The target was a beta-lactamase from Pedobacter: MHYLFSFLLCLSSLVSFSQNPKIKIKHLTGDLYTYTTYNTYKGAVTDANAVYLVTNKGVVVIDAPWDATQFEPFLDSIQARHHQKVVLAIATHSHGDRAGGLAFFKSKGISTYTSKLTDEILKASKAPRAAHTFANDTTFTVGQYKINTYYAGKGHTKDNLTIWFPKDKVLFGGCLIKSTRATDLGYIAESDLAAWPKSIEKLKQKYPDTKFVVTGHDAWGNRESLAYTQKLLREKK

The starting nanobody, numbered sequentially along its chain, was: QLQLVESGGGLVQAGGSMRLSCAASRNIRNYDMGWHRQAPGKQRELVAKIMKDIIILADSVKGRFTISRDNTKNTVYLQMNSLKVEDTAVYYCAAQPSNGGPLYWGQGTQVTVSS

Modelled complex:
């Protein structure tokens, strides 16, 4: 009896934490912010980075918190910091650190989007889906900002999407782009290692003036992470 | 119940222009309005959507297509310029109440772009 209650509490407590790090929000540049949440992956506390954009018509969120205990604190922090509501959420691929919060965002009346390819993967796995889909390459205009989705090709997954913020010259690379601190490629069971370097080459050609690249995990910085990820791919064993 | 009727489709040469209209049976002020298309053998895809504070536009039509609405005429428009053969499809008007609710579809209008 105690074991079953402990297991059920552990399942709900795996997303709640008294010991795990809380969400960390940092100013990036202009009206862009990074937010980082944490989860346990292969026995280690692991970070996941994402971004949001503050517009004069509401906040646009890219991806979702990886830790479900941080869903409400995330929205509360945005309201407290910016006095604005989240009006749009875009998830960049089907994994839990990207799409896992879609159902929560829908429950809050937030318009949720993925690419059609991501939607097909979520449907096939019977995971919660966004309310809406878009073509791989799509422009959202929200207030004074344009936000470009771009599918450069297979890499980390077959559906990994990037987000370009043209005003600030920021690329959200997501899990397609590894931190310059990364020593390996991480989870590659769903990866296309042959296509991945070519997909990064397309990003470099499409956005030659990229100022910052936000990686899906670990420290992020300038555009060096693009070439660094290609280096890791060449050295993979 | 909201009814949507598309008009303005037909045959056009590549490089030409065409304007689609979607007349709604009710006031559309509080609806999110959009255009989708379905090419032969393909699934229906979003082309453009106009919401209160958000415009969504597929990059395949960016710079060529413009969505607009006239609430006094209960009509939404898709202006299509620099048309290409690959724009050939049935175009559907779509509507959904901005506060949530059912998605309504028109019956579609054929656009055929000849080379």
């Amino acid at each position: 009896m105690h074991y079953l209650f402990s297991f059920l509490l552990c399942l709900s407590s795996l997303v709640s934490f008294s010991q795990n790090p809380k969400i960390k929000i940092k100013h990036l540049t202009g009206d862009l912010y990074t937010y980082t949440t944490y989860n346990t992956y292969k026995g280690a506390v692991t970070d996941a980075n994402a971004v949001y954009l503050v517009t004069n018509k509401g906040v646009v969120v890219i991806d979702a918190p990886w830790d479900a205990t941080q869903f409400e604190p995330f929205l509360d922090s945005i309201q407290a910091r910016h006095h604005q509501k989240v009006v749009l959420a875009i998830a960049t691929h089907s994994h839990g650190d990207r799409a896992g919060g879609l159902a929560f965002f829908k429950s809050k009346g937030i318009s949720t989007y993925t690419s059609k390819l991501t939607d097909e993967i979520l449907k096939a796995s019977k995971a919660p889906r966004a309310a809406h889909t878009f073509a791989n390459d799509t422009t959202f205009t929200v207030g004074q900002y344009k936000i470009n989705t771009y599918y450069a090709g297979k890499g980390h997954t077959k559906d990994n999407l990037t987000i370009w913020f043209p005003k600030d010259k920021v690329l959200f690379g997501g899990c397609l782009i590894k931190s310059t601190r990364a020593t390996d490629l991480g989870y590659i069971a769903e990866s296309d290692l042959a296509a991945w370097p070519k997909s990064i080459e397309k990003l470099k050609q499409k956005y030659p003036d990229t100022k910052f690249v936000v990686t899906g995990h670990d420290a992020w910085g300038n555009r060096e992470s693009l070439a660094y990820t290609q280096k890791l791919l060449r050295e993979k064993k | 119940q909201l009814q949507l009727v598309e008009s303005g489709g037909g045959l056009v040469q590549a490089g030409g222009s065409m304007r689609l209209s979607c007349a709604a049976s009710r006031n559309i002020r509080n609806y999110d309005m959009g255009w989708h298309r379905q090419a032969p053998g393909k699934q229906r895809e979003l082309v453009a959507k106009i919401m209160k504070d958000i415009i969504i536009l597929a990059d395949s039509v960016k710079g060529r297509f413009t969505i607009s609405r006239d609430n006094t005429k209960n009509t939404v428009y898709l202006q299509m310029n620099s048309l290409k053969v690959e724009d050939t499809a049935v175009y559907y008007c779509a509507a959904q109440p901005s506060n949530g609710g059912p998605l309504y579809w028109g019956q579609g209008t054929q656009v055929t772009v000849s080379s």

All structures and outcomes described here are computed predictions, and none was checked by experiment.

The first candidate carried the nanobody mutations I54T + L57Q, both in CDR2. I54 had packed against target V142, and L57 had formed a backbone hydrogen bond with target T139. The pair was strongly disfavored by the calculation relative to the starting design, which remained the baseline. Both contacts survived, so the cost may have come from placing more polar side chains against the target's strand.

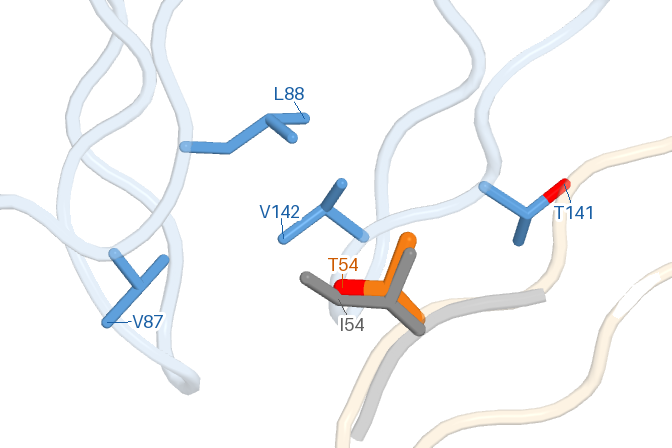
I54T beside target V87, L88, T141 and V142, with the old side chain gray, the new one orange and target residues blue. Dashes in these pictures mark polar contacts in a single prediction; the text follows the consensus of the predictions, so the two can differ.

In I55L + L103Y, I55 had paired with the backbone of target T141, while L103 in CDR3 had no stable contact. Predicted binding was essentially unchanged, and neither mutation was kept. L55 preserved the pairing, as expected of a main-chain interaction. Y103 hydrogen-bonded to target H132 and nanobody I54 reached target V87, without evident benefit.

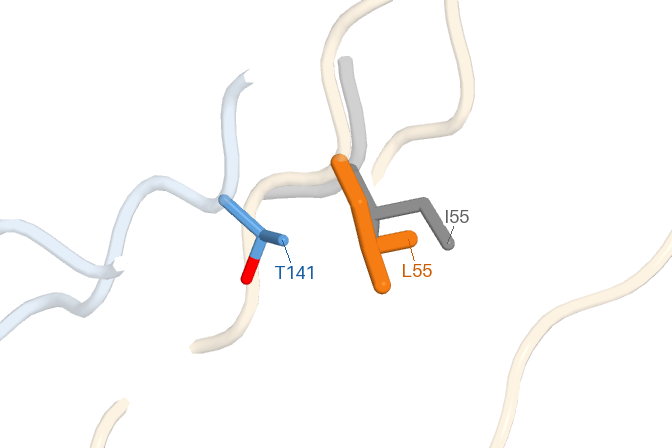
I55L next to target T141.

L57I + P97R altered the backbone partner of target T139 and a CDR3 proline with no lasting contact. Predicted binding was improved, and this candidate became the baseline. I57 kept the hydrogen bond and R97 found no steady partner, so their contacts did not explain the gain. Beta-branched isoleucine may have suited the extended backbone, or removing proline may have relaxed the loop.

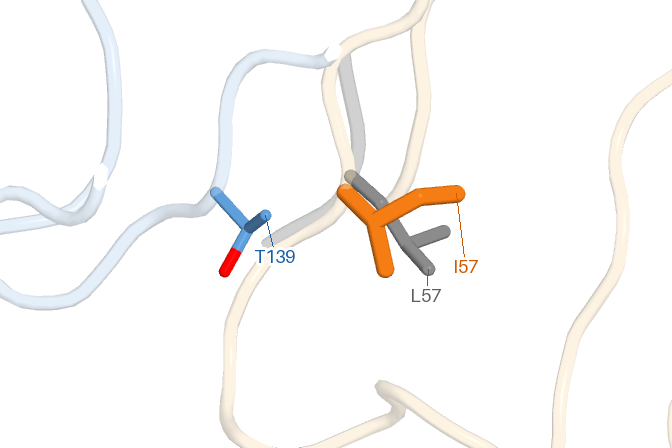
L57I next to target T139.

Next came I54L + I56P + A58S. I54 had rested on target V142 and I56 on target Y113 and F140, while A58 had grazed target A135, D137 and T138. This candidate was predicted to bind much more weakly, and no reliable complex emerged. Proline, which lacks an amide hydrogen and disrupts strands, was a plausible but unproven cause.

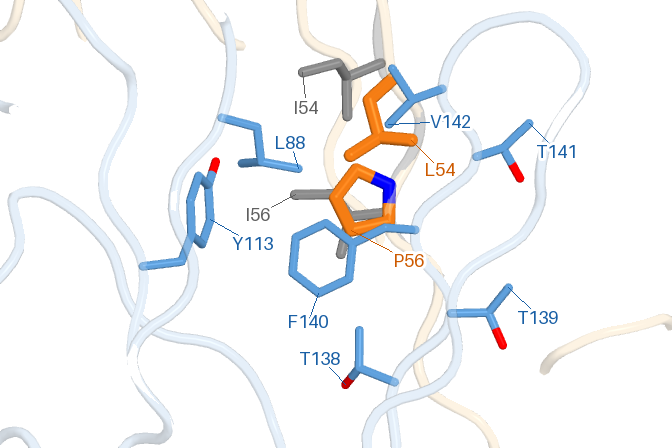
I56P and I54L laid onto the baseline pose, with target L88, Y113 and T138 through V142.

D32S + I57Y + Q96S spanned all three CDRs. D32 had no regular partner, I57 had bonded to the backbone of target T139, and Q96 had hydrogen-bonded to target H132. Predicted binding was sharply reduced. The nanobody could not be placed with confidence, perhaps because tyrosine was too bulky or serine at 96 too short to reach the histidine.

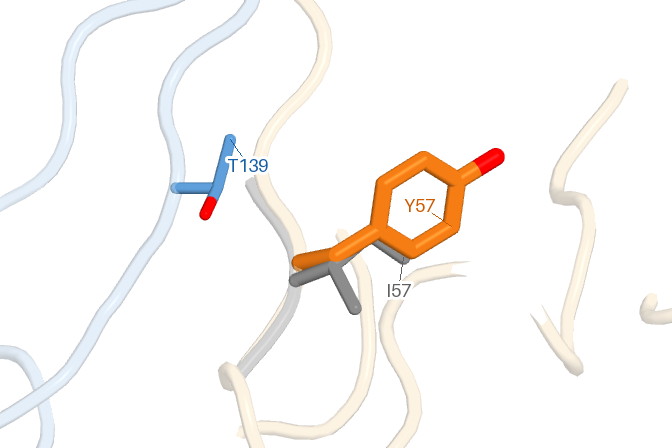
I57Y beside target T139.

With I54G + I57V, the residues replaced were again those meeting target V142 and T139. The calculation strongly disfavored this pair and gave no dependable binding mode. Glycine offers no side chain for packing and loosens the backbone, either of which could have unsettled CDR2.

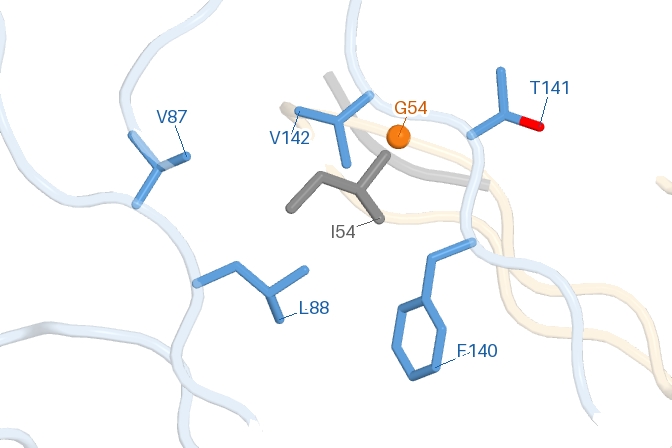
I54G laid onto the baseline pose, near target V87, L88 and F140 through V142.

I54T + S98R changed the residue lying against target V142 and a CDR3 serine without a steady contact. Much weaker binding was predicted, with no well-defined pose. Threonine at 54 had now fared badly alongside two different mutations, suggesting that its hydroxyl was a poor match for a nonpolar patch.

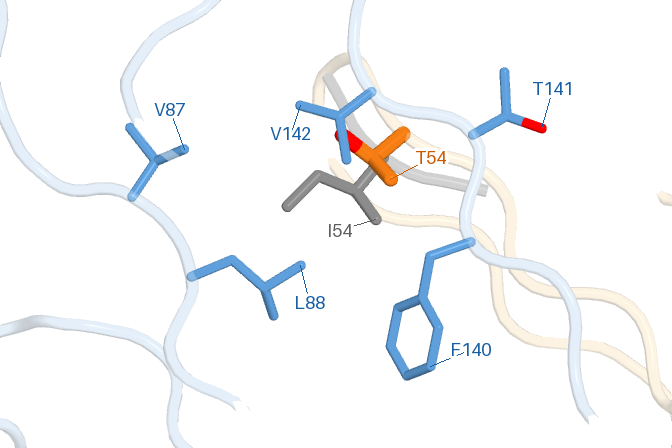
I54T superimposed on the baseline pose, with target V87, L88 and F140 through V142.

In D32H + I54V, the aspartate had made no consistent contact and the isoleucine had packed against target V142. Predicted binding was greatly reduced. V54 still touched that valine and H32 brushed target S111 and H132, but nanobody K49 lost its hydrogen bond to target Y113. That loss, or the smaller packing surface at 54, may have been responsible.

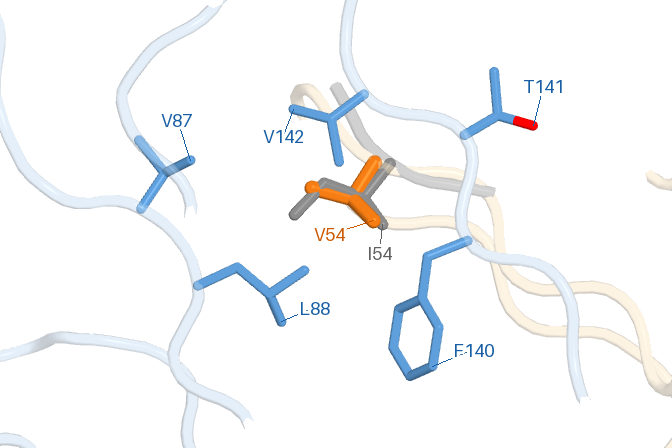
I54V among target V87, L88 and F140 through V142.

I54R + I56V replaced the isoleucines that had covered target V142, Y113 and F140. This candidate was heavily disfavored by the calculation, and its position on the target was uncertain. Arginine probably brought a charge into hydrophobic surroundings, while valine offered less surface to the aromatic rings.

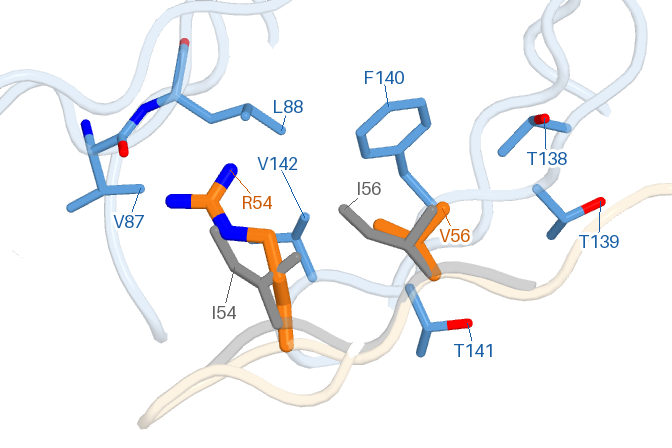
I54R and I56V laid onto the baseline pose, with target V87, L88 and T138 through V142.

I54L + I55L + I56T altered consecutive residues that had met, in order, target V142, the backbone of target T141, and target Y113 and F140. The variant was predicted to bind far more weakly than the baseline. No trustworthy complex was obtained, but a polar threonine facing aromatic rings and a reshaped side chain at 54 were both plausible liabilities.

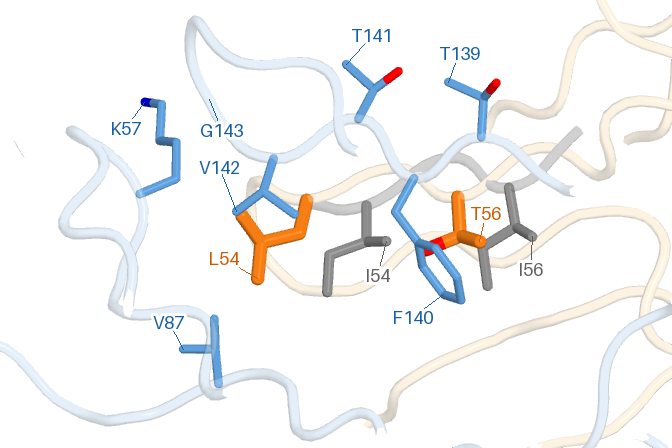
I56T and I54L with target K57, V87 and T139 through G143.

D32N + I55R involved the unengaged CDR1 aspartate and the backbone partner of target T141. Predicted binding stayed about level, and the baseline was retained. N32 remained without a partner and R55 kept the hydrogen bond. Position 55 apparently accepted even a long, charged side chain because its contact ran through the main chain.

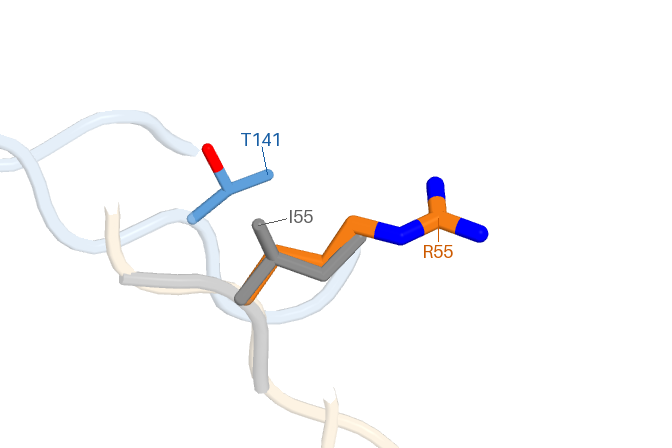
I55R next to target T141.

For K49Q + I54L, the lysine had hydrogen-bonded to target Y113 and H132, and the isoleucine had leaned on target V142. Predicted binding fell steeply, and the model settled on no convincing pose. The shorter, neutral glutamine may have failed to replace those bonds, although I54L had also appeared in other strongly disfavored candidates.

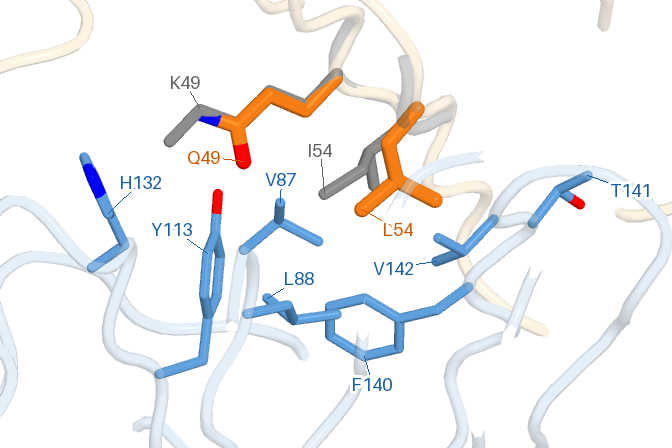
I54L and K49Q laid onto the baseline pose, with target V87, L88, Y113, H132 and F140 through V142.

I55L + I57L exchanged the residues paired with the backbone of target T141 and T139. The calculation showed no clear preference, so the baseline stood. Both hydrogen bonds persisted. Restoring leucine at 57 without apparent cost hinted that P97R had contributed to the earlier gain, though it had not been tested alone.

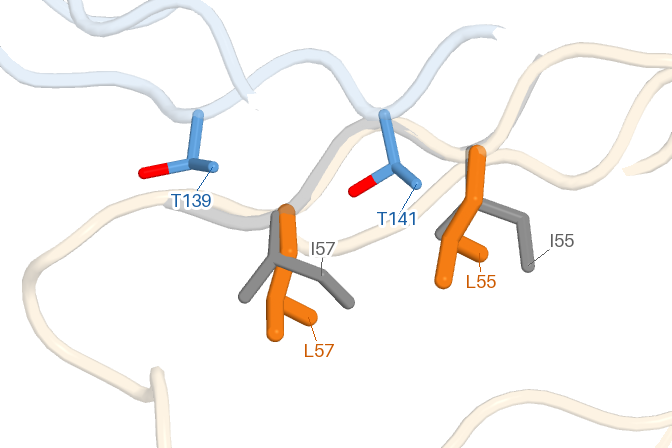
I55L and I57L alongside target T139 and T141.

In I54V + Q96Y + S98P, I54 had contacted target V142, Q96 had hydrogen-bonded to target H132, and S98 had lacked a stable partner. Predicted binding was reduced by a wide margin. V54 kept its contact, but Y96 made no lasting one. Target H132 instead lightly touched nanobody P98 and bonded to the backbone of nanobody G100. These contacts perhaps could not offset the lost glutamine bond or thinner packing at 54.

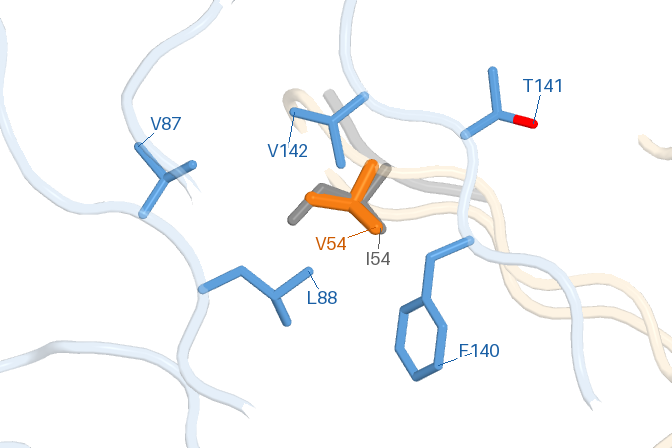
I54V facing target V87, L88 and F140 through V142.

I55L + Q96N + N99G changed the backbone partner of target T141, the glutamine bonded to target H132, and an asparagine with no persistent contact. This candidate was predicted to bind much more tightly and became the baseline. L55 kept its backbone bond, N96 packed against target H132, and G99 just reached target G109. Since earlier pairs containing I55L had made little difference, the gain probably arose in CDR3, where a shorter amide and a flexible glycine may have let the loop fit better. Their separate effects were not resolved.

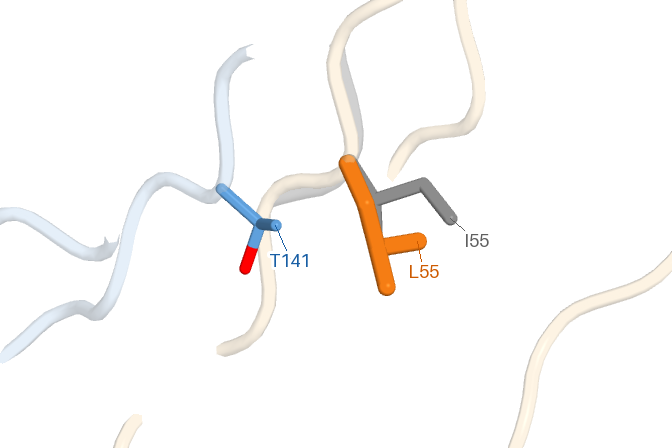
I55L beside target T141.

The best design overall combined I55L + L57I + Q96N + P97R + N99G and was strongly favored over the start by the calculation, with a confidently modelled interface: QLQLVESGGGLVQAGGSMRLSCAASRNIRNYDMGWHRQAPGKQRELVAKIMKDILIIADSVKGRFTISRDNTKNTVYLQMNSLKVEDTAVYYCAANRSGGGPLYWGQGTQVTVSS

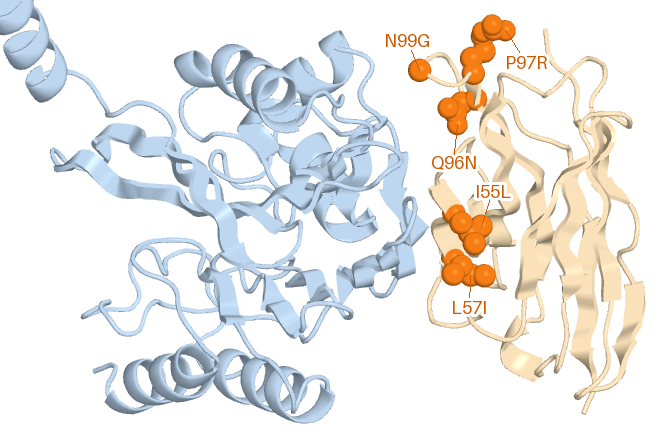
The final complex, with the target pale blue, the nanobody pale orange and side chains that differ from the start as orange spheres.

The predictions favored a binder that paired its backbone with the target's strand, through positions 55 and 57 to target T141 and T139, and onward through D59 to target D137. Position 55 tolerated isoleucine, leucine or arginine, and 57 isoleucine or leucine. Hydrophobic packing came from I54 on target V142 and I56 on target Y113 and F140. Every candidate that replaced either was strongly disfavored, even with leucine or valine, although each also carried other mutations.

Around this core, the favored design kept hydrogen bonds from K49 to target Y113 and from D59 and K62 to target T139. Framework residues Q43, R44 and L46, never varied, met target K116, E120 and F134. In CDR3, the predictions preferred a compact amide at 96 against target H132, together with R97 and G99. They argued against proline, glycine or polar residues at 54 and 56 and, less conclusively, against replacing K49 or putting tyrosine at 57 or 96.